Biochemist: The chemical problem here is a mixed surface. The target is a PadR family transcriptional regulator from an unclassified Deinococcus, and the site is mostly helical: greasy side chains lie among lysines, arginines and glutamates. A binder has to cover the grease without stranding the charges. The binder is an antibody Fv, with heavy chain HC and light chain LC, each numbered straight along its own sequence.

Target sequence: MRPTNNILKVLAILSRTPDANHYPLQLSKEAKVNIGTVYALLDRLEQGKYVSSALEDIDPKQAGRPQRRYYHISKEGRAYLNEHVGELRQMFSEVAYA

Starting binder: VH: EVKLQESGPGLVAPSQSLSITCTVSGFSLTSYAVNWVRQPPGKGLEWLGMIGSSGGTRYNSALKSRLSISKDNSKSQVFLKMNSLQTDDTARYYCAREIYLFGEDDREYWGQGTSVTVSS VL: DIELTQSPASLAVSLGQRATISCRASKSIIFHGFDVMFWYQQKPGQPPKLLIYLADFHASGVPDRFWGSGSGTDFTLNIHPVEEEDAATYYCQHFHNKRFTFGAGTKLEIK

Structural biologist: One caution first: the structures and the outcomes we discuss both come from computation, not from measurement, and real binding may differ. At the start, HC L101 packs on the target's L88, R89 and F92, while LC F38 and F95 also cover F92. LC D56 forms a salt bridge with the target's K9.

Biochemist: Take LC F34→I, in CDR-L1. The phenylalanine packs on the target's L8 and L88. What does the smaller, still greasy side chain do?

Structural biologist: The variant comes out far ahead in the prediction, so I34 is carried forward. I34 packs on the target's T4, N5 and L8. Nearby, LC D56 gains hydrogen bonds to N5 and K9, and the backbone of LC L54 gains one to N5. The smaller side chain probably lets the light chain settle closer here.

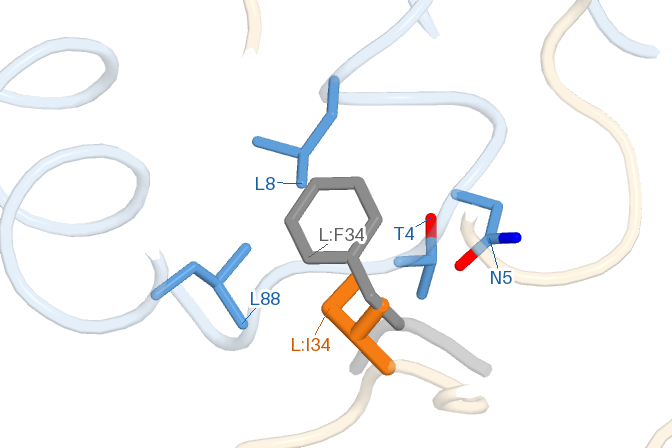
LC F34→I beside the target's T4, N5, L8 and L88, with the old side chain in gray, the new one in orange and the target in blue. The close-ups each come from a single predicted structure, whose polar contacts are dashed; only those that persist from model to model count as bonds in the text.

Biochemist: Next is LC F57→Y in CDR-L2. F57 packs on the target's N5 and K9, and the edit adds one hydroxyl to the ring.

Structural biologist: This variant is expected to be a weaker binder, and F57 stays. Y57 keeps its packing on K9 and makes a hydrogen bond to the backbone of N5, but the backbone of HC F102 loses its hydrogen bond to R89. The new polar contact apparently doesn't repay what is lost.

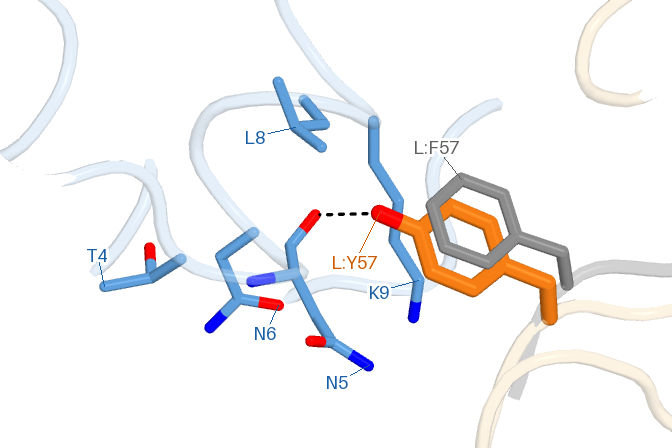
LC F57→Y near the target's N5, L8 and K9.

Biochemist: Now three edits together: HC S53→E in CDR-H2, HC F102→Y in CDR-H3, and LC F57→Y again. S53 pairs backbone to backbone with the target's S93. F102 packs on V85, and its backbone bonds to R89. F57 touches N5 and K9.

Structural biologist: It falls far behind the current lead, which stays unchanged. The model gives no trustworthy placement for any of the three new residues, so there are no new contacts to interpret. F57→Y already looked unfavorable alone; how much the other two add can't be separated.

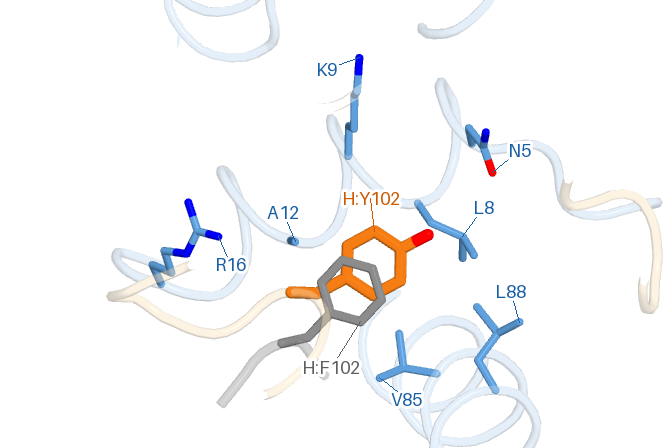
HC F102→Y near the target's A12, R16, V85 and L88.

Biochemist: Consider HC G103→A in CDR-H3 with LC K98→N in CDR-L3. G103 only grazes the target's R89, and K98 has no lasting contact.

Structural biologist: The prediction calls it level with the current lead, so neither edit is kept. A103 still grazes R89, and N98 lightly touches M91. Around them, HC L101 gains packing on R89 and F102 on L88, but F102's backbone loses its bond to R89. Both edited positions sit at the margin of the contact, which probably explains the small effect.

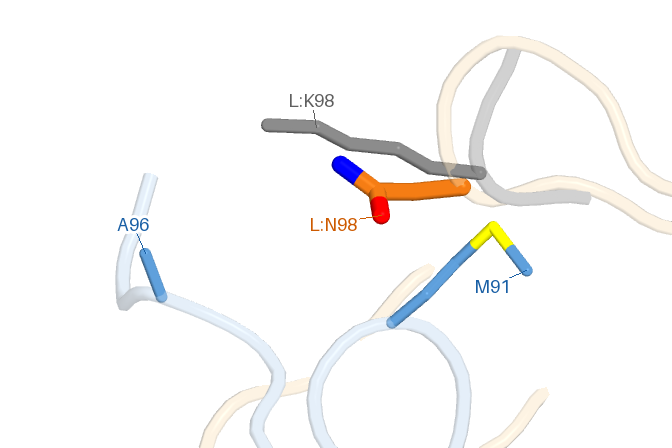
LC K98→N near the target's M91 and A96.

Biochemist: Three more edits arrive together: HC S54→N in CDR-H2, LC G33→S in CDR-L1, and LC K98→Y. S54 skims the target's E94 and Y97, G33 skims P3, T4 and N5, and K98 makes no steady contact.

Structural biologist: Despite added contacts, this variant comes out behind, and all three edits are dropped. N54 packs on E94 and bonds to the backbone of V95. Y98 packs on M91, E94, V95 and A96, while S33 still only skims the surface. LC I34, however, loses its packing on T4 and N5. That loss may outweigh the gains, though no single edit can be blamed.

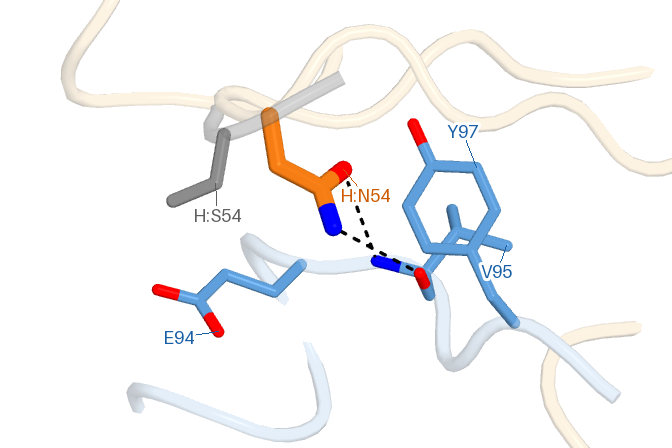
HC S54→N near the target's E94, V95 and Y97.

Biochemist: HC T57→I, also in CDR-H2, swaps a small polar residue for a greasy one. T57 has no steady contact with the target.

Structural biologist: No real change is predicted, and T57 remains. I57 finds no steady contact either, so there is little for its extra grease to act on.

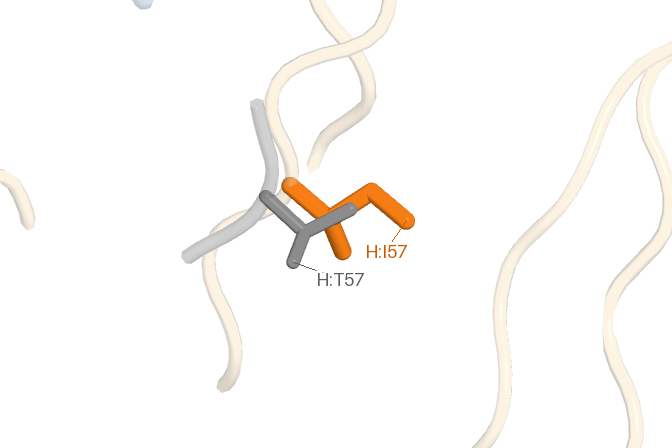
HC T57→I, with no target residue close enough to be drawn.

Biochemist: The next variant combines HC Y100→R and HC F102→L, both in CDR-H3, with LC H32→K in CDR-L1. Y100 packs on and hydrogen-bonds to the target's R89. F102 packs on V85, with its backbone bonded to R89. H32 hydrogen-bonds to E87.

Structural biologist: This one is expected to be a stronger binder, and all three edits join the current lead. K32 packs on E87 and forms a salt bridge with it. L102 keeps both of F102's contacts. R100 packs on R89 but puts like charges close together. The opposite charges of K32 and E87 offer a plausible reason for the gain, but the edits weren't separated.

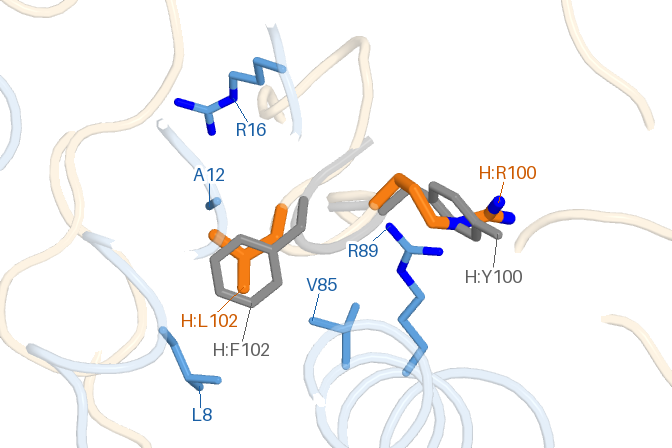
HC Y100→R and HC F102→L near the target's A12, R16, V85 and R89.

Biochemist: With that lead, try HC E98→S and HC L101→V, both in CDR-H3. E98 packs on and hydrogen-bonds to the target's S93. L101 packs on L88, R89 and F92, and its backbone bonds to R89.

Structural biologist: The two designs are predicted to be about equal, so E98 and L101 stay. S98 only brushes S93. V101 still packs on L88 and keeps the backbone bond, but gives up R89 and F92. HC A33 gains packing on S93, while LC F38 loses F92. Valine is still greasy, which may be why the shorter side chain is tolerated.

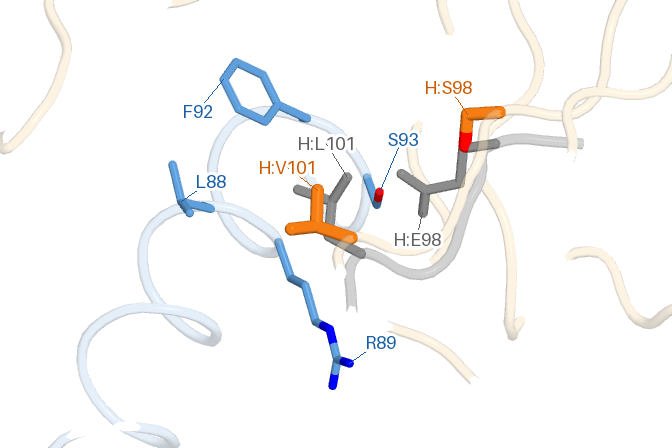
HC L101→V and HC E98→S near the target's L88, R89, F92 and S93.

Biochemist: Then HC E98→S by itself, starting from the same contacts with the target's S93.

Structural biologist: Again there is no clear difference, and E98 stays. S98 merely brushes F92. HC A33 picks up S93, HC L102 picks up A12 and LC F57 picks up L8, while HC R100 loses its packing on R89. Those neighboring gains may offset the lost glutamate contacts.

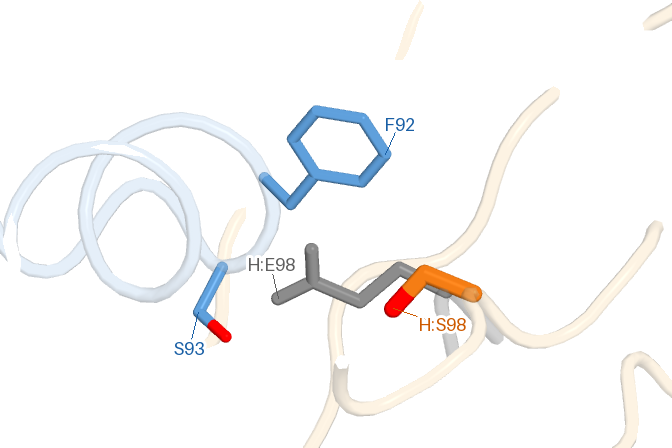
HC E98→S near the target's F92 and S93.

Biochemist: HC T57→V now comes with HC L101→G. T57 just grazes the target's V95, and L101 has its packing on L88, R89 and F92 plus the backbone bond to R89.

Structural biologist: The variant drops far behind in the prediction, and neither edit survives. G101 keeps only the backbone bond. V57 has no steady contact, and LC V36 and F38 both lose F92. HC R58 gains a salt bridge with E94, yet that doesn't rescue the design. Glycine has no side chain to cover the grease, a likely cause, though T57→V wasn't tested alone.

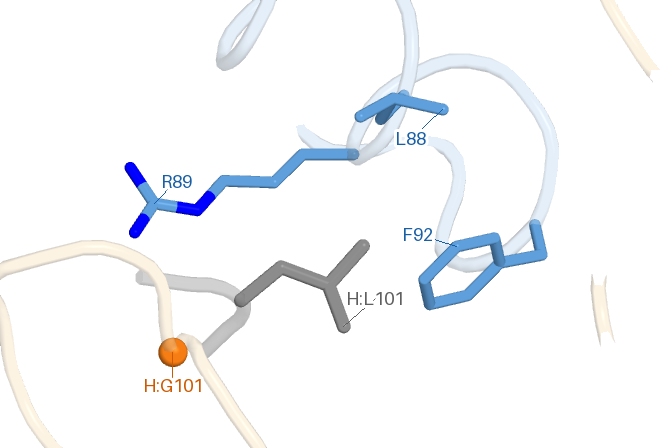
HC L101→G near the target's L88, R89 and F92.

Biochemist: What about HC L101→E alone? It replaces the same greasy contact with a negative charge.

Structural biologist: It is expected to be a much weaker binder, so L101 stays. The new glutamate has no reliable placement, and its contacts can't be read. A charge is a poor match for the greasy L88 and F92, even with R89 close by.

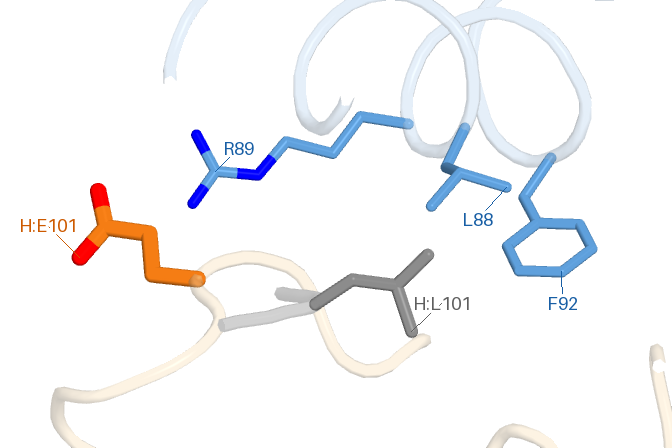
HC L101→E laid onto the earlier design's pose, near the target's L88, R89 and F92.

Biochemist: On the light chain, F38→L in CDR-L1 is paired with F100→V in CDR-L3. Both phenylalanines pack on the target's F92.

Structural biologist: The pair comes out behind, and both phenylalanines are retained. L38 still packs on F92, but V100 loses steady contact. Less aromatic cover over F92 is the probable cost, with the two edits' shares unknown.

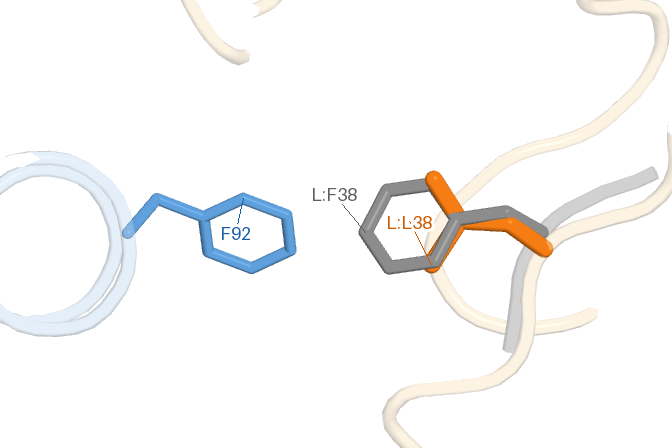
LC F38→L near the target's F92.

Biochemist: Another light-chain set: V36→W and F38→V in CDR-L1, with H58→D in CDR-L2. V36 packs on the target's M91 and F92, F38 on F92, and H58 on K32.

Structural biologist: A weaker binder is predicted, and the current lead stands. W36 packs on L88 and F92, and D58 forms a salt bridge with the target's K32, but V38 has no steady contact. The whole pose shifts, and LC K32 loses its salt bridge with E87. That disruption may outweigh the new contacts; which edit causes it is unclear.

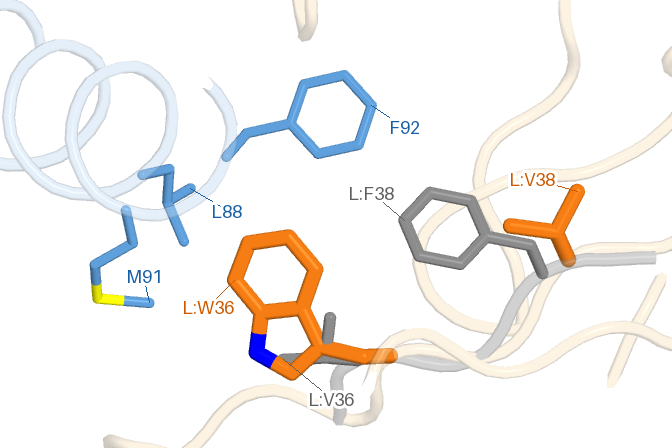
LC V36→W and LC F38→V near the target's L88, M91 and F92.

Biochemist: Consider HC E98→N with LC G33→H. E98 packs on and hydrogen-bonds to the target's S93, while G33 only skims P3.

Structural biologist: This variant comes out ahead, and both edits are carried forward. N98 hydrogen-bonds to the backbone of F92, and H33 packs on P3. HC A33 gains S93, HC I99 gains F92 and HC L102 gains A12, though R100 loses its packing on R89. The added contacts on both chains may explain the gain, but the edits' shares are unresolved.

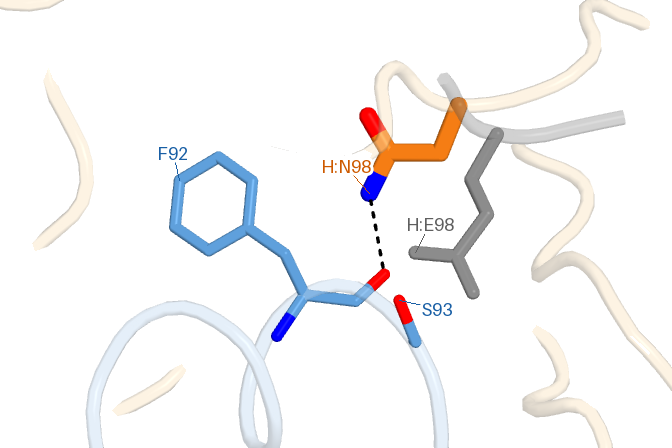
HC E98→N near the target's F92 and S93.

Biochemist: Return to HC T57, now as T57→A. The threonine grazes the target's V95.

Structural biologist: The prediction barely moves, and T57 stays. A57 grazes V95 just as before. The backbone of HC S54 loses a hydrogen bond to Y97, at no evident cost.

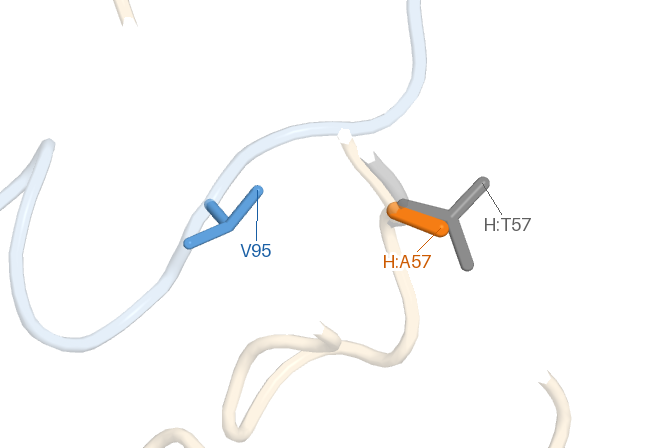
HC T57→A near the target's V95.

Biochemist: And HC T57→A together with LC K98→N? K98 now packs on the target's M91.

Structural biologist: It ranks level with the current lead, which is kept. A57 still grazes V95, and N98 touches M91 only lightly. HC S53 gains a backbone pairing with E94, while S54 again loses Y97. Neither side chain seems to carry much of the interface.

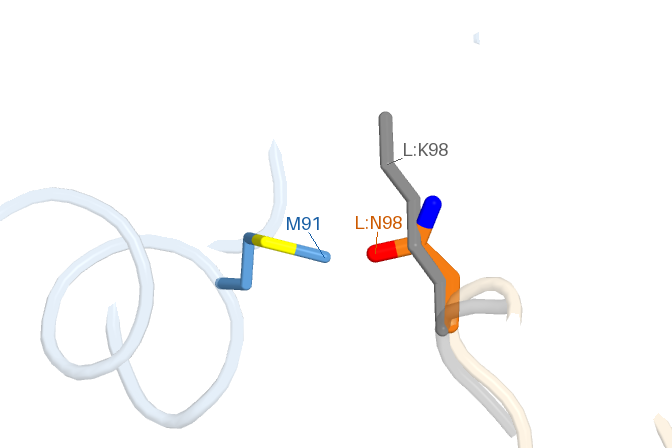
LC K98→N near the target's M91.

Biochemist: So which design is best overall?

Structural biologist: The one carrying HC E98→N, Y100→R and F102→L with LC H32→K, G33→H and F34→I. It is predicted to be far better than the start.

Final binder: VH: EVKLQESGPGLVAPSQSLSITCTVSGFSLTSYAVNWVRQPPGKGLEWLGMIGSSGGTRYNSALKSRLSISKDNSKSQVFLKMNSLQTDDTARYYCARNIRLLGEDDREYWGQGTSVTVSS VL: DIELTQSPASLAVSLGQRATISCRASKSIIFKHIDVMFWYQQKPGQPPKLLIYLADFHASGVPDRFWGSGSGTDFTLNIHPVEEEDAATYYCQHFHNKRFTFGAGTKLEIK

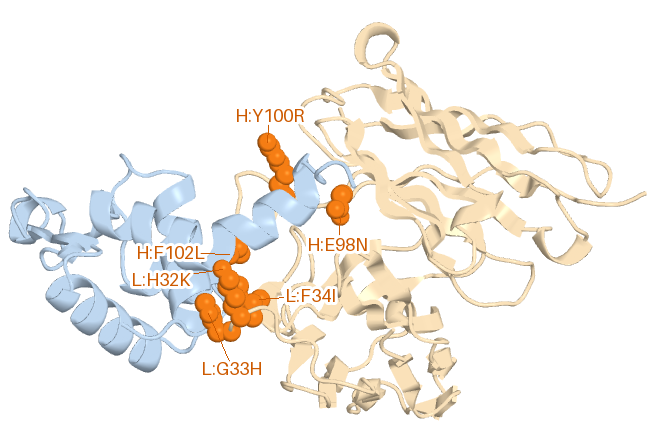
The whole final complex, with the target in pale blue, the binder in pale orange and the side chains that differ from the start as orange spheres.

Biochemist: What does this target want from a binder?

Structural biologist: The predictions favor a greasy side chain at HC 101, over the target's L88, R89 and F92. Leucine serves, valine seems tolerated, and glutamate should be avoided; glycine looks poor too, though it was tried only alongside another edit. Around F92, they favor keeping LC F38 and F100, since the variants that trimmed them fell behind, always in combination.

Biochemist: And the edge near the target's N5?

Structural biologist: Isoleucine at LC 34 has the clearest support, and plain phenylalanine at LC 57 is favored over tyrosine. LC K32 suits the acidic E87, and leucine at HC 102 fits beside A12 and V85, but both arrived in a group, so their separate worth is uncertain. The same doubt covers HC N98 and LC H33; serine at HC 98 was merely neutral.

Biochemist: Where is there freedom?

Structural biologist: At HC 57, isoleucine and alanine change little, and LC 98 accepts asparagine. Effort is better spent on the greasy center and the charge pairs around it. Extra contacts at the rim are no guarantee: avoid buying them by disturbing LC I34 or the cover over F92.